# Substitutions in a nanobody against a Bacteroidota adhesin

Our target is an adhesin from Bacteroidota, or possibly one domain of it: MNSPTIIPITITEIAQQEILKALTIKGIPEDYYLRVGLRGSACSASYLIGFDKKEDHDELYEIDGIQLIINKHHLMYLIGVELDFEEDGNGFTFNK

We start from this nanobody: QVQLQESGGGLVQPGGSLRLSCAASGLTDSILVVGWFRQAPGKEREFVAMIDLVLGPTDYADSVKGRFTISRDNGKNTVYLQMDSLKPEDTAVYYCAATLIGGSFYFDESRFDSWGQGTQVTVSS

In silico complex, binder last:
């Protein structure tokens, strides 16, 4: 096979641990993946994170043992984003 | 099975505030996401806000950002929608809804499994 899969986002170690903790707490079904996406327009979009089923418009990635889905139409806006977690009540955060 | 009951609706003047509650009962451990939707007369039901009870993120429709705040009661099965700076355009029946088993219906109301019966909010001078 030719090239490795493109890695669109990075995930900090603390965010990885929080995602894995969430997976174990609820027994998330095997057909659910971590969705990273956008809501709203490109100028006022909000980043979204949650567990969801894969749809035809999604690309599947594996990053640091975490299976992610990203809507193909959101991908260009997510490249280079860092997913982090802030313990002081802000929760998951997105940095670019 | 999960049952949802909204409360806190009513009549308020423009610029006023209301706090809606969504109380859940039944198999509440299966609730992963709670959302608020609204339907104005003659319009389709639209997304207002959501909170992911597993991962923690919240999200809002552009029309309510900065004015509405969704929150939860720790250790209890109640989600709140604080609505400030209310406008006549916010007049609608407000519904709470829950996604069970999966935490990922933040894009599409068709993915919410349980719905409340709705509470009327009327903003009128």
């Amino acid at each position: 096979m030719n090239s490795p899969t493109i890695i669109p986002i990075t995930i900090t170690e603390i965010a990885q641990q929080e995602i894995l903790k969430a997976l174990t707490i609820k027994g998330i079904p095997e057909d659910y993946y971590l969705r990273v996406g956008l809501r709203g327009s490109a100028c006022s979009a909000s980043y979204l994170i949650g567990f969801d089923k894969k749809e035809d418009h999604d690309e599947l990635y594996e990053i640091d043992g975490i299976q992610l889905i990203i809507n193909k139409h959101h991908l260009m806006y997510l490249i280079g984003v860092e997913l982090d977690f802030e313990e002081d009540g802000n929760g998951f955060t997105f940095n670019k | 099975q999960v049952q949802l009951q909204e409360s806190g609706g009513g009549l308020v003047q423009p610029g006023g505030s209301l706090r809606l509650s969504c109380a859940a009962s039944g198999l509440t451990d299966s609730i992963l996401v709670v959302g608020w939707f609204r339907q104005a007369p003659g319009k389709e039901r639209e997304f207002v806000a959501m909170i992911d009870l597993v991962l923690g993120p919240t999200d809002y429709a552009d029309s309510v950002k900065g004015r509405f705040t969704i929150s939860r009661d720790n250790g209890k099965n109640t989600v709140y929608l604080q609505m400030d700076s209310l406008k006549p355009e916010d007049t609608a029946v407000y519904y709470c809804a829950a996604t069970l088993i999966g935490g990922s219906f933040y894009f599409d109301e068709s993915r919410f499994d349980s719905w409340g019966q709705g509470t009327q909010v009327t903003v009128s001078s």

The site we are looking at spans several target strands, with hydrophobic I49, F51, F92 and F94 and charged R35, R39 and D52. Adjoining loops carry K26, P29, Y32, K53 and E55. Both chains are numbered sequentially, with no antibody scheme.

Every structure here is predicted, and every effect on binding is a model's judgment of the interface, not a measurement. Each variant is built on the best design so far, the incumbent, and replaces it only by ranking higher. At the outset, the model cannot place the nanobody with confidence.

## S104F

We begin in CDR3, where S104, with no dependable contacts, becomes phenylalanine. The variant ranks lower. Its placement is still uncertain, so contacts cannot tell us why.

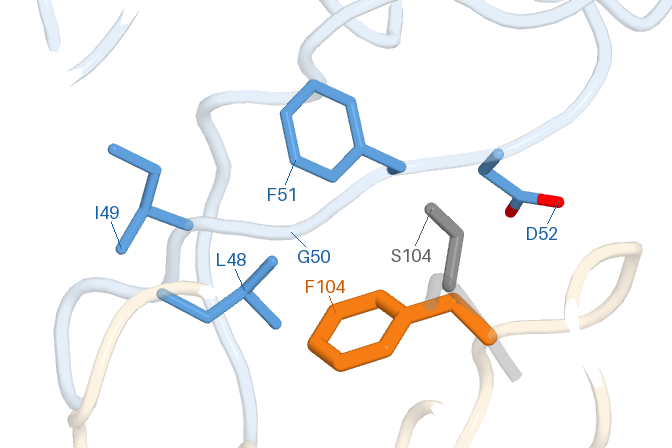
S104F near target residues L48 to D52, with the old side chain in gray, the new in orange and the target's in blue. Here and below, any dashes link polar atoms that lie close in one sampled model; a bond that most other predictions lack is treated as absent in the text.

## D52H and G103N

Next, the nanobody's own D52 in CDR2 becomes histidine, and G103 in CDR3 becomes asparagine. Neither has a known partner. Predicted binding is reduced, again without a trustworthy structure to interpret.

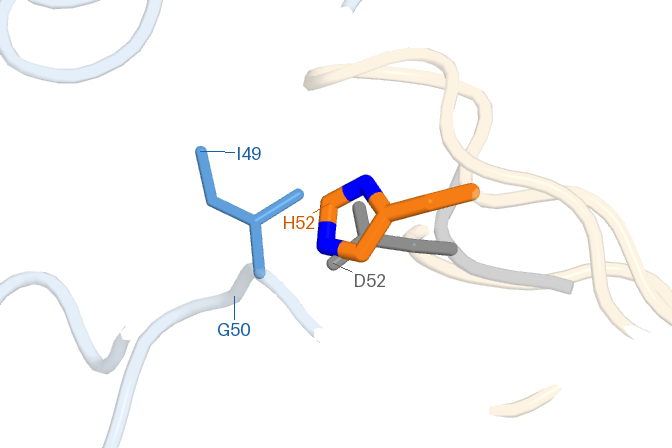
The nanobody's D52H, with target I49 and G50.

## D29Y, D52S and F107L

Now we change one residue in each CDR, all without established contacts. By the model, this variant is less likely to bind. It too fails to settle, and the starting design stays.

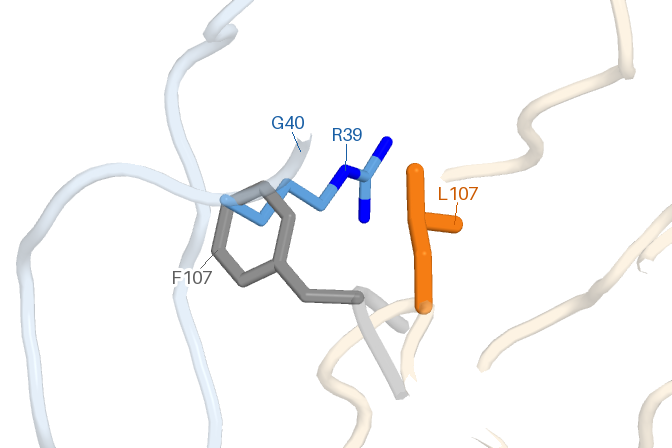
F107L near target R39 and G40, with the old binder overlaid on the new pose.

## T99R

In CDR3, T99, which has no assignable partner, becomes arginine. This variant ranks higher and becomes the incumbent. We now have a pose to read, in which R99 forms a salt bridge with target D52. A long, positive side chain reaching that carboxylate plausibly helps orient the nanobody.

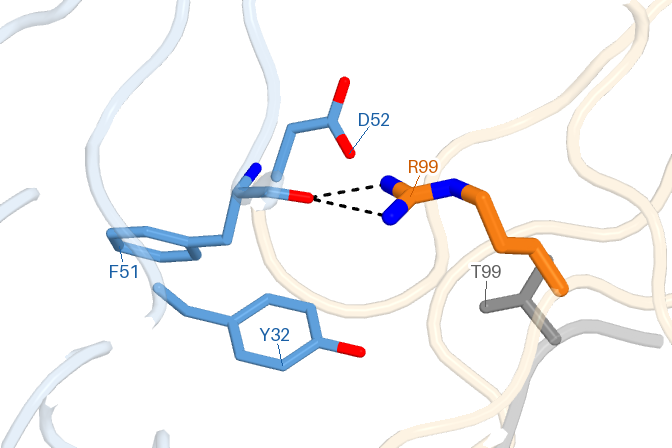
T99R with target Y32, F51 and D52.

## S30R, V33A and P57V

S30 and V33 in CDR1 make no consistent contact, while P57 in CDR2 rests against target I49 and F92. With all three replaced, predicted binding is improved, and we keep them.

V57 has proline's partners, and R30 and A33 have none. Nanobody I31 gains a backbone hydrogen bond to target K26, while L55 and D59 lose packing against target G50 and R39, respectively. The loops may sit more comfortably, but no single substitution can take credit.

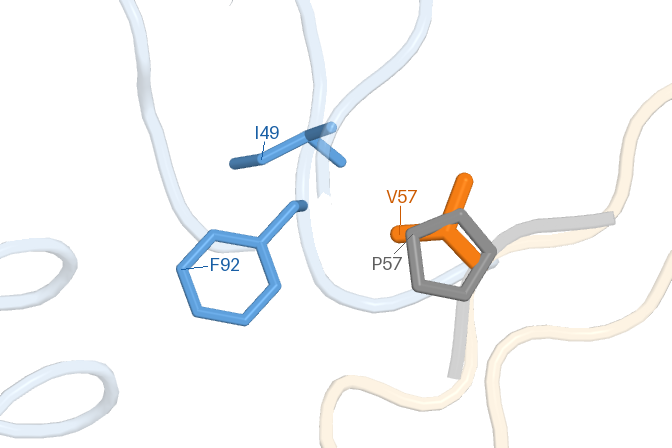
P57V with target I49 and F92.

## D29S, G103R and R111K

In CDR1, D29 makes a backbone hydrogen bond to target K26. In CDR3, G103 grazes target Y32 and K53, and R111 forms salt bridges with target D52 and E55. The triple variant is predicted to bind worse.

S29 and K111 have no lasting contacts, and R103 only brushes target Y32 and D52, although nanobody F105 now lies against target L48 to G50. The lost bridges are a reasonable suspect: lysine keeps the charge but lacks arginine's broad, forked head.

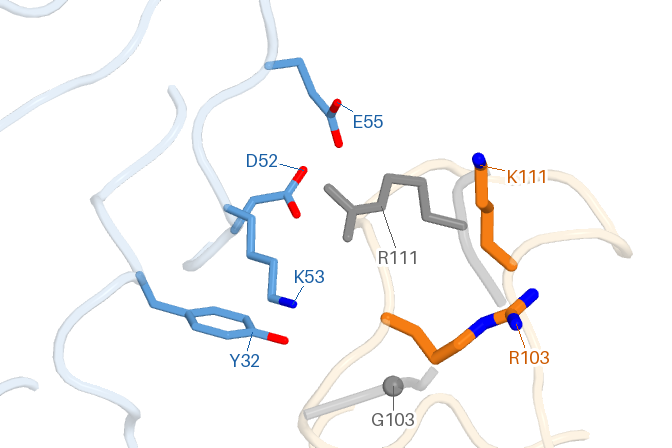
R111K and G103R with target Y32, D52, K53 and E55.

## D113S

D113 in CDR3 has no regular partner on the target. When it becomes serine, predicted binding is essentially unchanged, so the incumbent stays. S113 is equally uninvolved, but nanobody F107 gains contact with target L48 while R111 loses its salt bridges. Those effects may cancel.

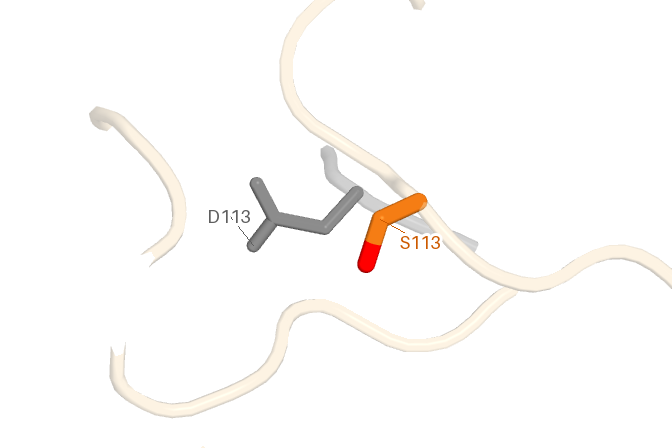
D113S, with no target residue near enough to draw.

## D59G

D59 in CDR2 forms a salt bridge with target R39, and here we replace it with glycine. The variant ranks far lower, and the model can no longer place it reliably. That suggests the charge pair is an anchor, although glycine could also loosen the backbone.

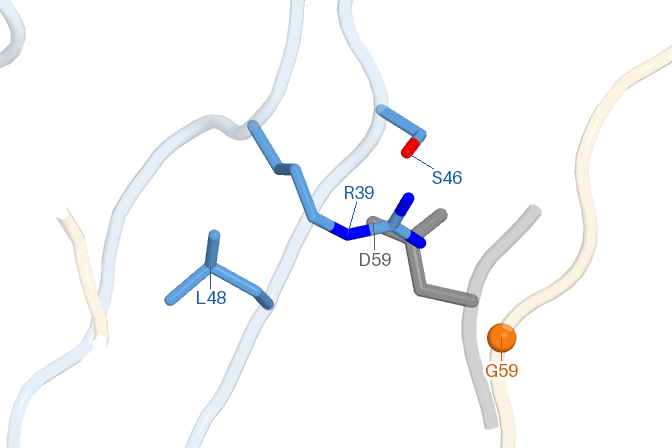
D59G with target R39, S46 and L48.

## D29S and I31G

Back in CDR1, D29 and I31 both make backbone hydrogen bonds to target K26. With serine and glycine there, the model finds binding more likely, and we have a new incumbent.

S29 only skims K26, but G31 keeps its bond and nanobody T28 adds one. Meanwhile, R99 loses a hydrogen bond to the backbone of target F51. Glycine's freedom may let CDR1 curl around the lysine, though this variant cannot separate the substitutions.

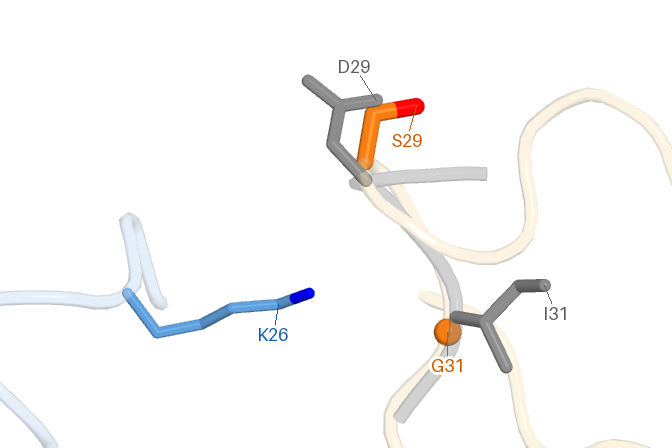
I31G and D29S with target K26.

## D113S on the current incumbent

We return to D113, still without a target partner, and again put in serine. This time the variant ranks lower. S113 stays out of the interface, and R99 regains its bond to target F51, so the contacts leave the decline unexplained.

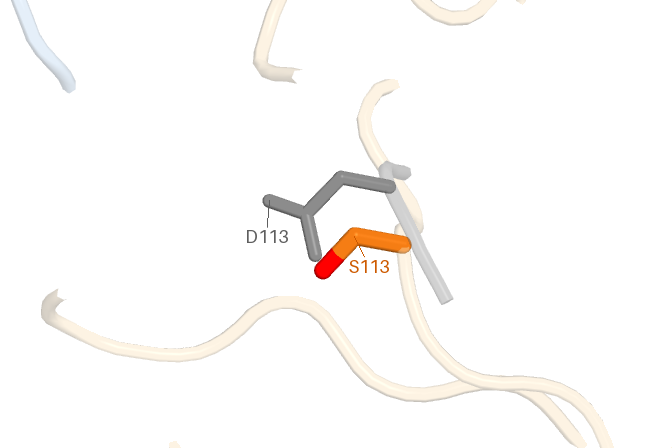
D113S, with no target residue within drawing distance.

## G31L

G31, hydrogen-bonded through the backbone to target K26, now becomes leucine. Predicted binding is reduced. L31 keeps the bond, but T28 loses its own, and R111 loses its bridge to target E55. Together with the earlier isoleucine, this suggests that CDR1 fits better with a small, flexible residue here.

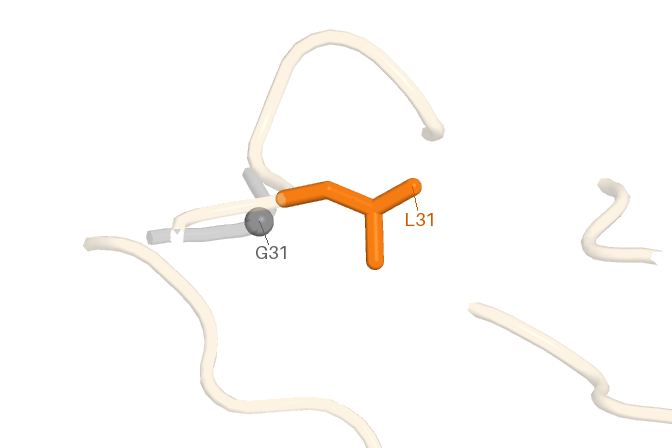
G31L, with no target residue close enough to show.

## F105K

F105 in CDR3 has no persistent target contact, and we swap it for lysine. The variant is predicted to bind better and takes over as incumbent.

K105 finds no partner either. Elsewhere, R99 recovers its bond to target F51, and R111 leans against target R35. Lysine may suit an exposed position better than an aromatic ring does, but any benefit appears indirect.

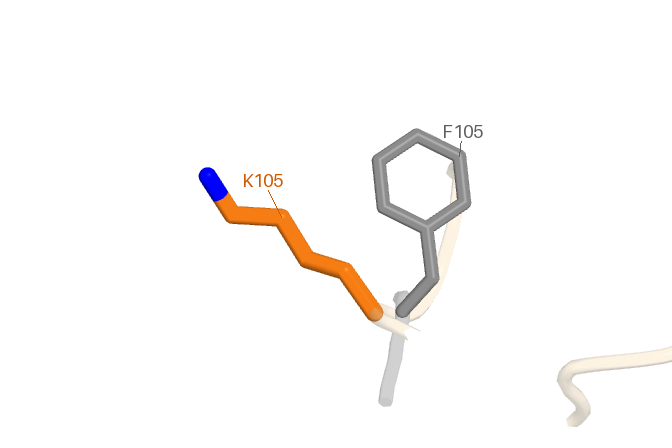
F105K, with no target residue near enough to appear.

## G102R

G102 in CDR3 makes a backbone hydrogen bond to target Y32. With arginine here, the design ranks lower.

R102 keeps that bond, contacts target P29 and forms a salt bridge with target D31, while neighboring G103 loses a backbone bond to target K53. Perhaps the loop needs glycine's flexibility. Notice that extra contacts need not improve the prediction.

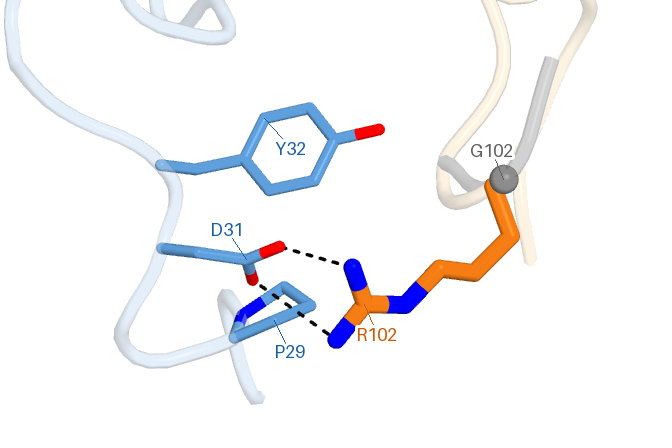
G102R with target P29, D31 and Y32.

## D59N

Now D59, the salt-bridge partner of target R39, becomes asparagine, similar in shape but neutral. By the model, this variant is far less likely to bind. N59 rests against target L48, and the bridge is gone. Since size hardly changes, the negative charge is probably what matters.

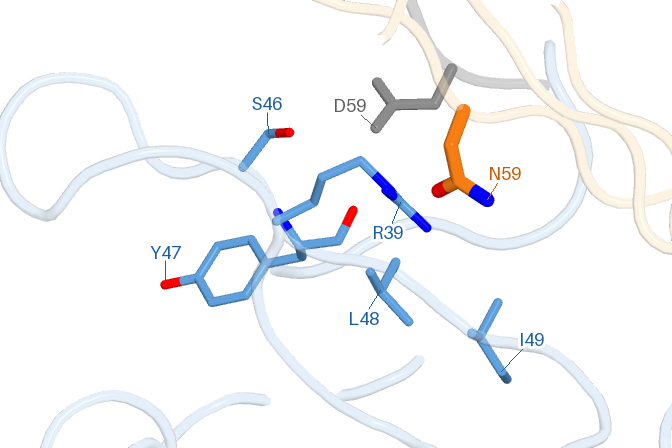
D59N with target R39 and S46 to I49.

## G31H and V54A

G31 has its backbone bond to target K26, and V54 in CDR2 nestles against target A22, K26 and F51. Replacing both sharply reduces predicted binding and leaves the pose uncertain. Histidine may constrain CDR1, and alanine may leave a hydrophobic gap, but we cannot divide the blame.

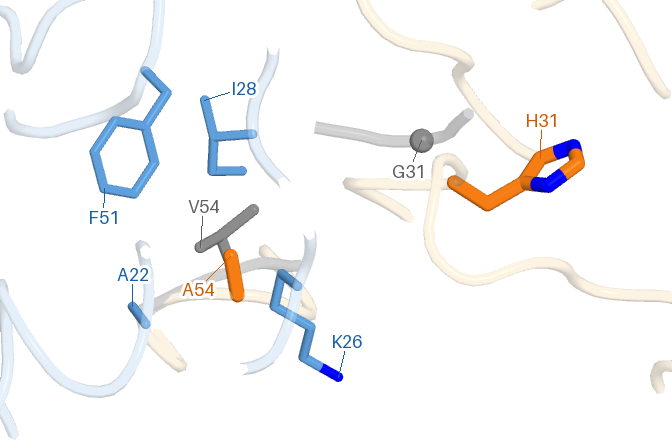
V54A and G31H with target A22, K26, I28 and F51.

## V57Y and S104W

V57 lies against target I49 and F92, and S104 lightly touches target K53. With both made aromatic, the variant ranks higher and becomes the incumbent.

Y57 keeps valine's partners, reaches target F94 and hydrogen-bonds to the backbone of target Y47. W104 still only grazes K53, and R111 loses its packing against target R35. Tyrosine, offering both a ring and a hydroxyl, looks the likelier contributor, but it is not tested alone.

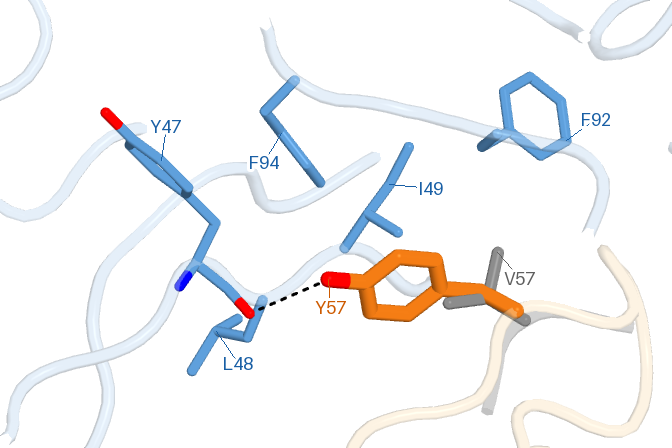
V57Y with target Y47, L48, I49, F92 and F94.

## T28V, D59S and G103D

T28 has a backbone bond to target K26. D59 pairs with target R39 and hydrogen-bonds to target S46, and G103 brushes target Y32 and K53. This combination is predicted to bind worse.

V28 keeps its bond, but S59 merely skims target Y47, D103 has no partner, and nanobody L100 loses its backbone bond to target Y32. Losing the carboxylate at 59 is a likely cause, consistent with the glycine and asparagine variants.

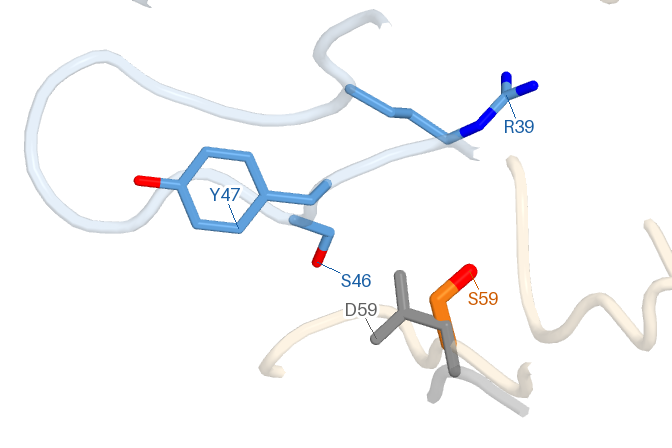
D59S with target R39, S46 and Y47.

## What this target wants

The best design overall carries D29S, S30R, I31G, V33A, P57Y, T99R, S104W and F105K. It ranks far above the start, and its predicted interface is confident.

Here is its sequence: QVQLQESGGGLVQPGGSLRLSCAASGLTSRGLAVGWFRQAPGKEREFVAMIDLVLGYTDYADSVKGRFTISRDNGKNTVYLQMDSLKPEDTAVYYCAARLIGGWKYFDESRFDSWGQGTQVTVSS

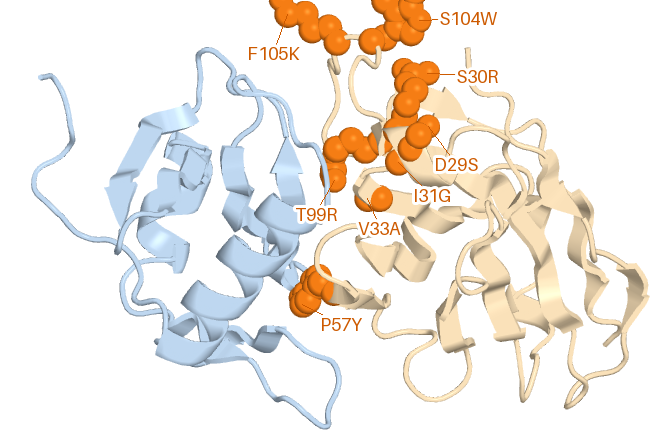
The final complex, with the target in pale blue, the binder in pale orange and side chains that differ from the start as orange spheres.

The predictions favor a hydrophobic CDR2 beside a negative charge. Nanobody V54, L55 and Y57 together cover target I49, F51, F92 and F94. D59 pairs with target R39, which framework F47 also contacts.

They also favor flexible loops that make backbone hydrogen bonds. T28 and G31 meet target K26 this way, and L100 and G102 meet target Y32. Alongside them, hydrophobic L32 lies against target Y32 and F51, and I101 against target P29.

In CDR3, the model prefers arginine toward the target's acidic D52 and E55. R99 brings the first confident pose, although R111 holds those salt bridges in the final complex, despite the like charge of target R35 nearby. At 105, without direct contact, lysine is preferred to phenylalanine.

Above all, the predictions argue against removing the charge at 59. They also discourage bulk at 31 or 102 and, less certainly because other substitutions come along, shrinking V54 or replacing R111 with lysine.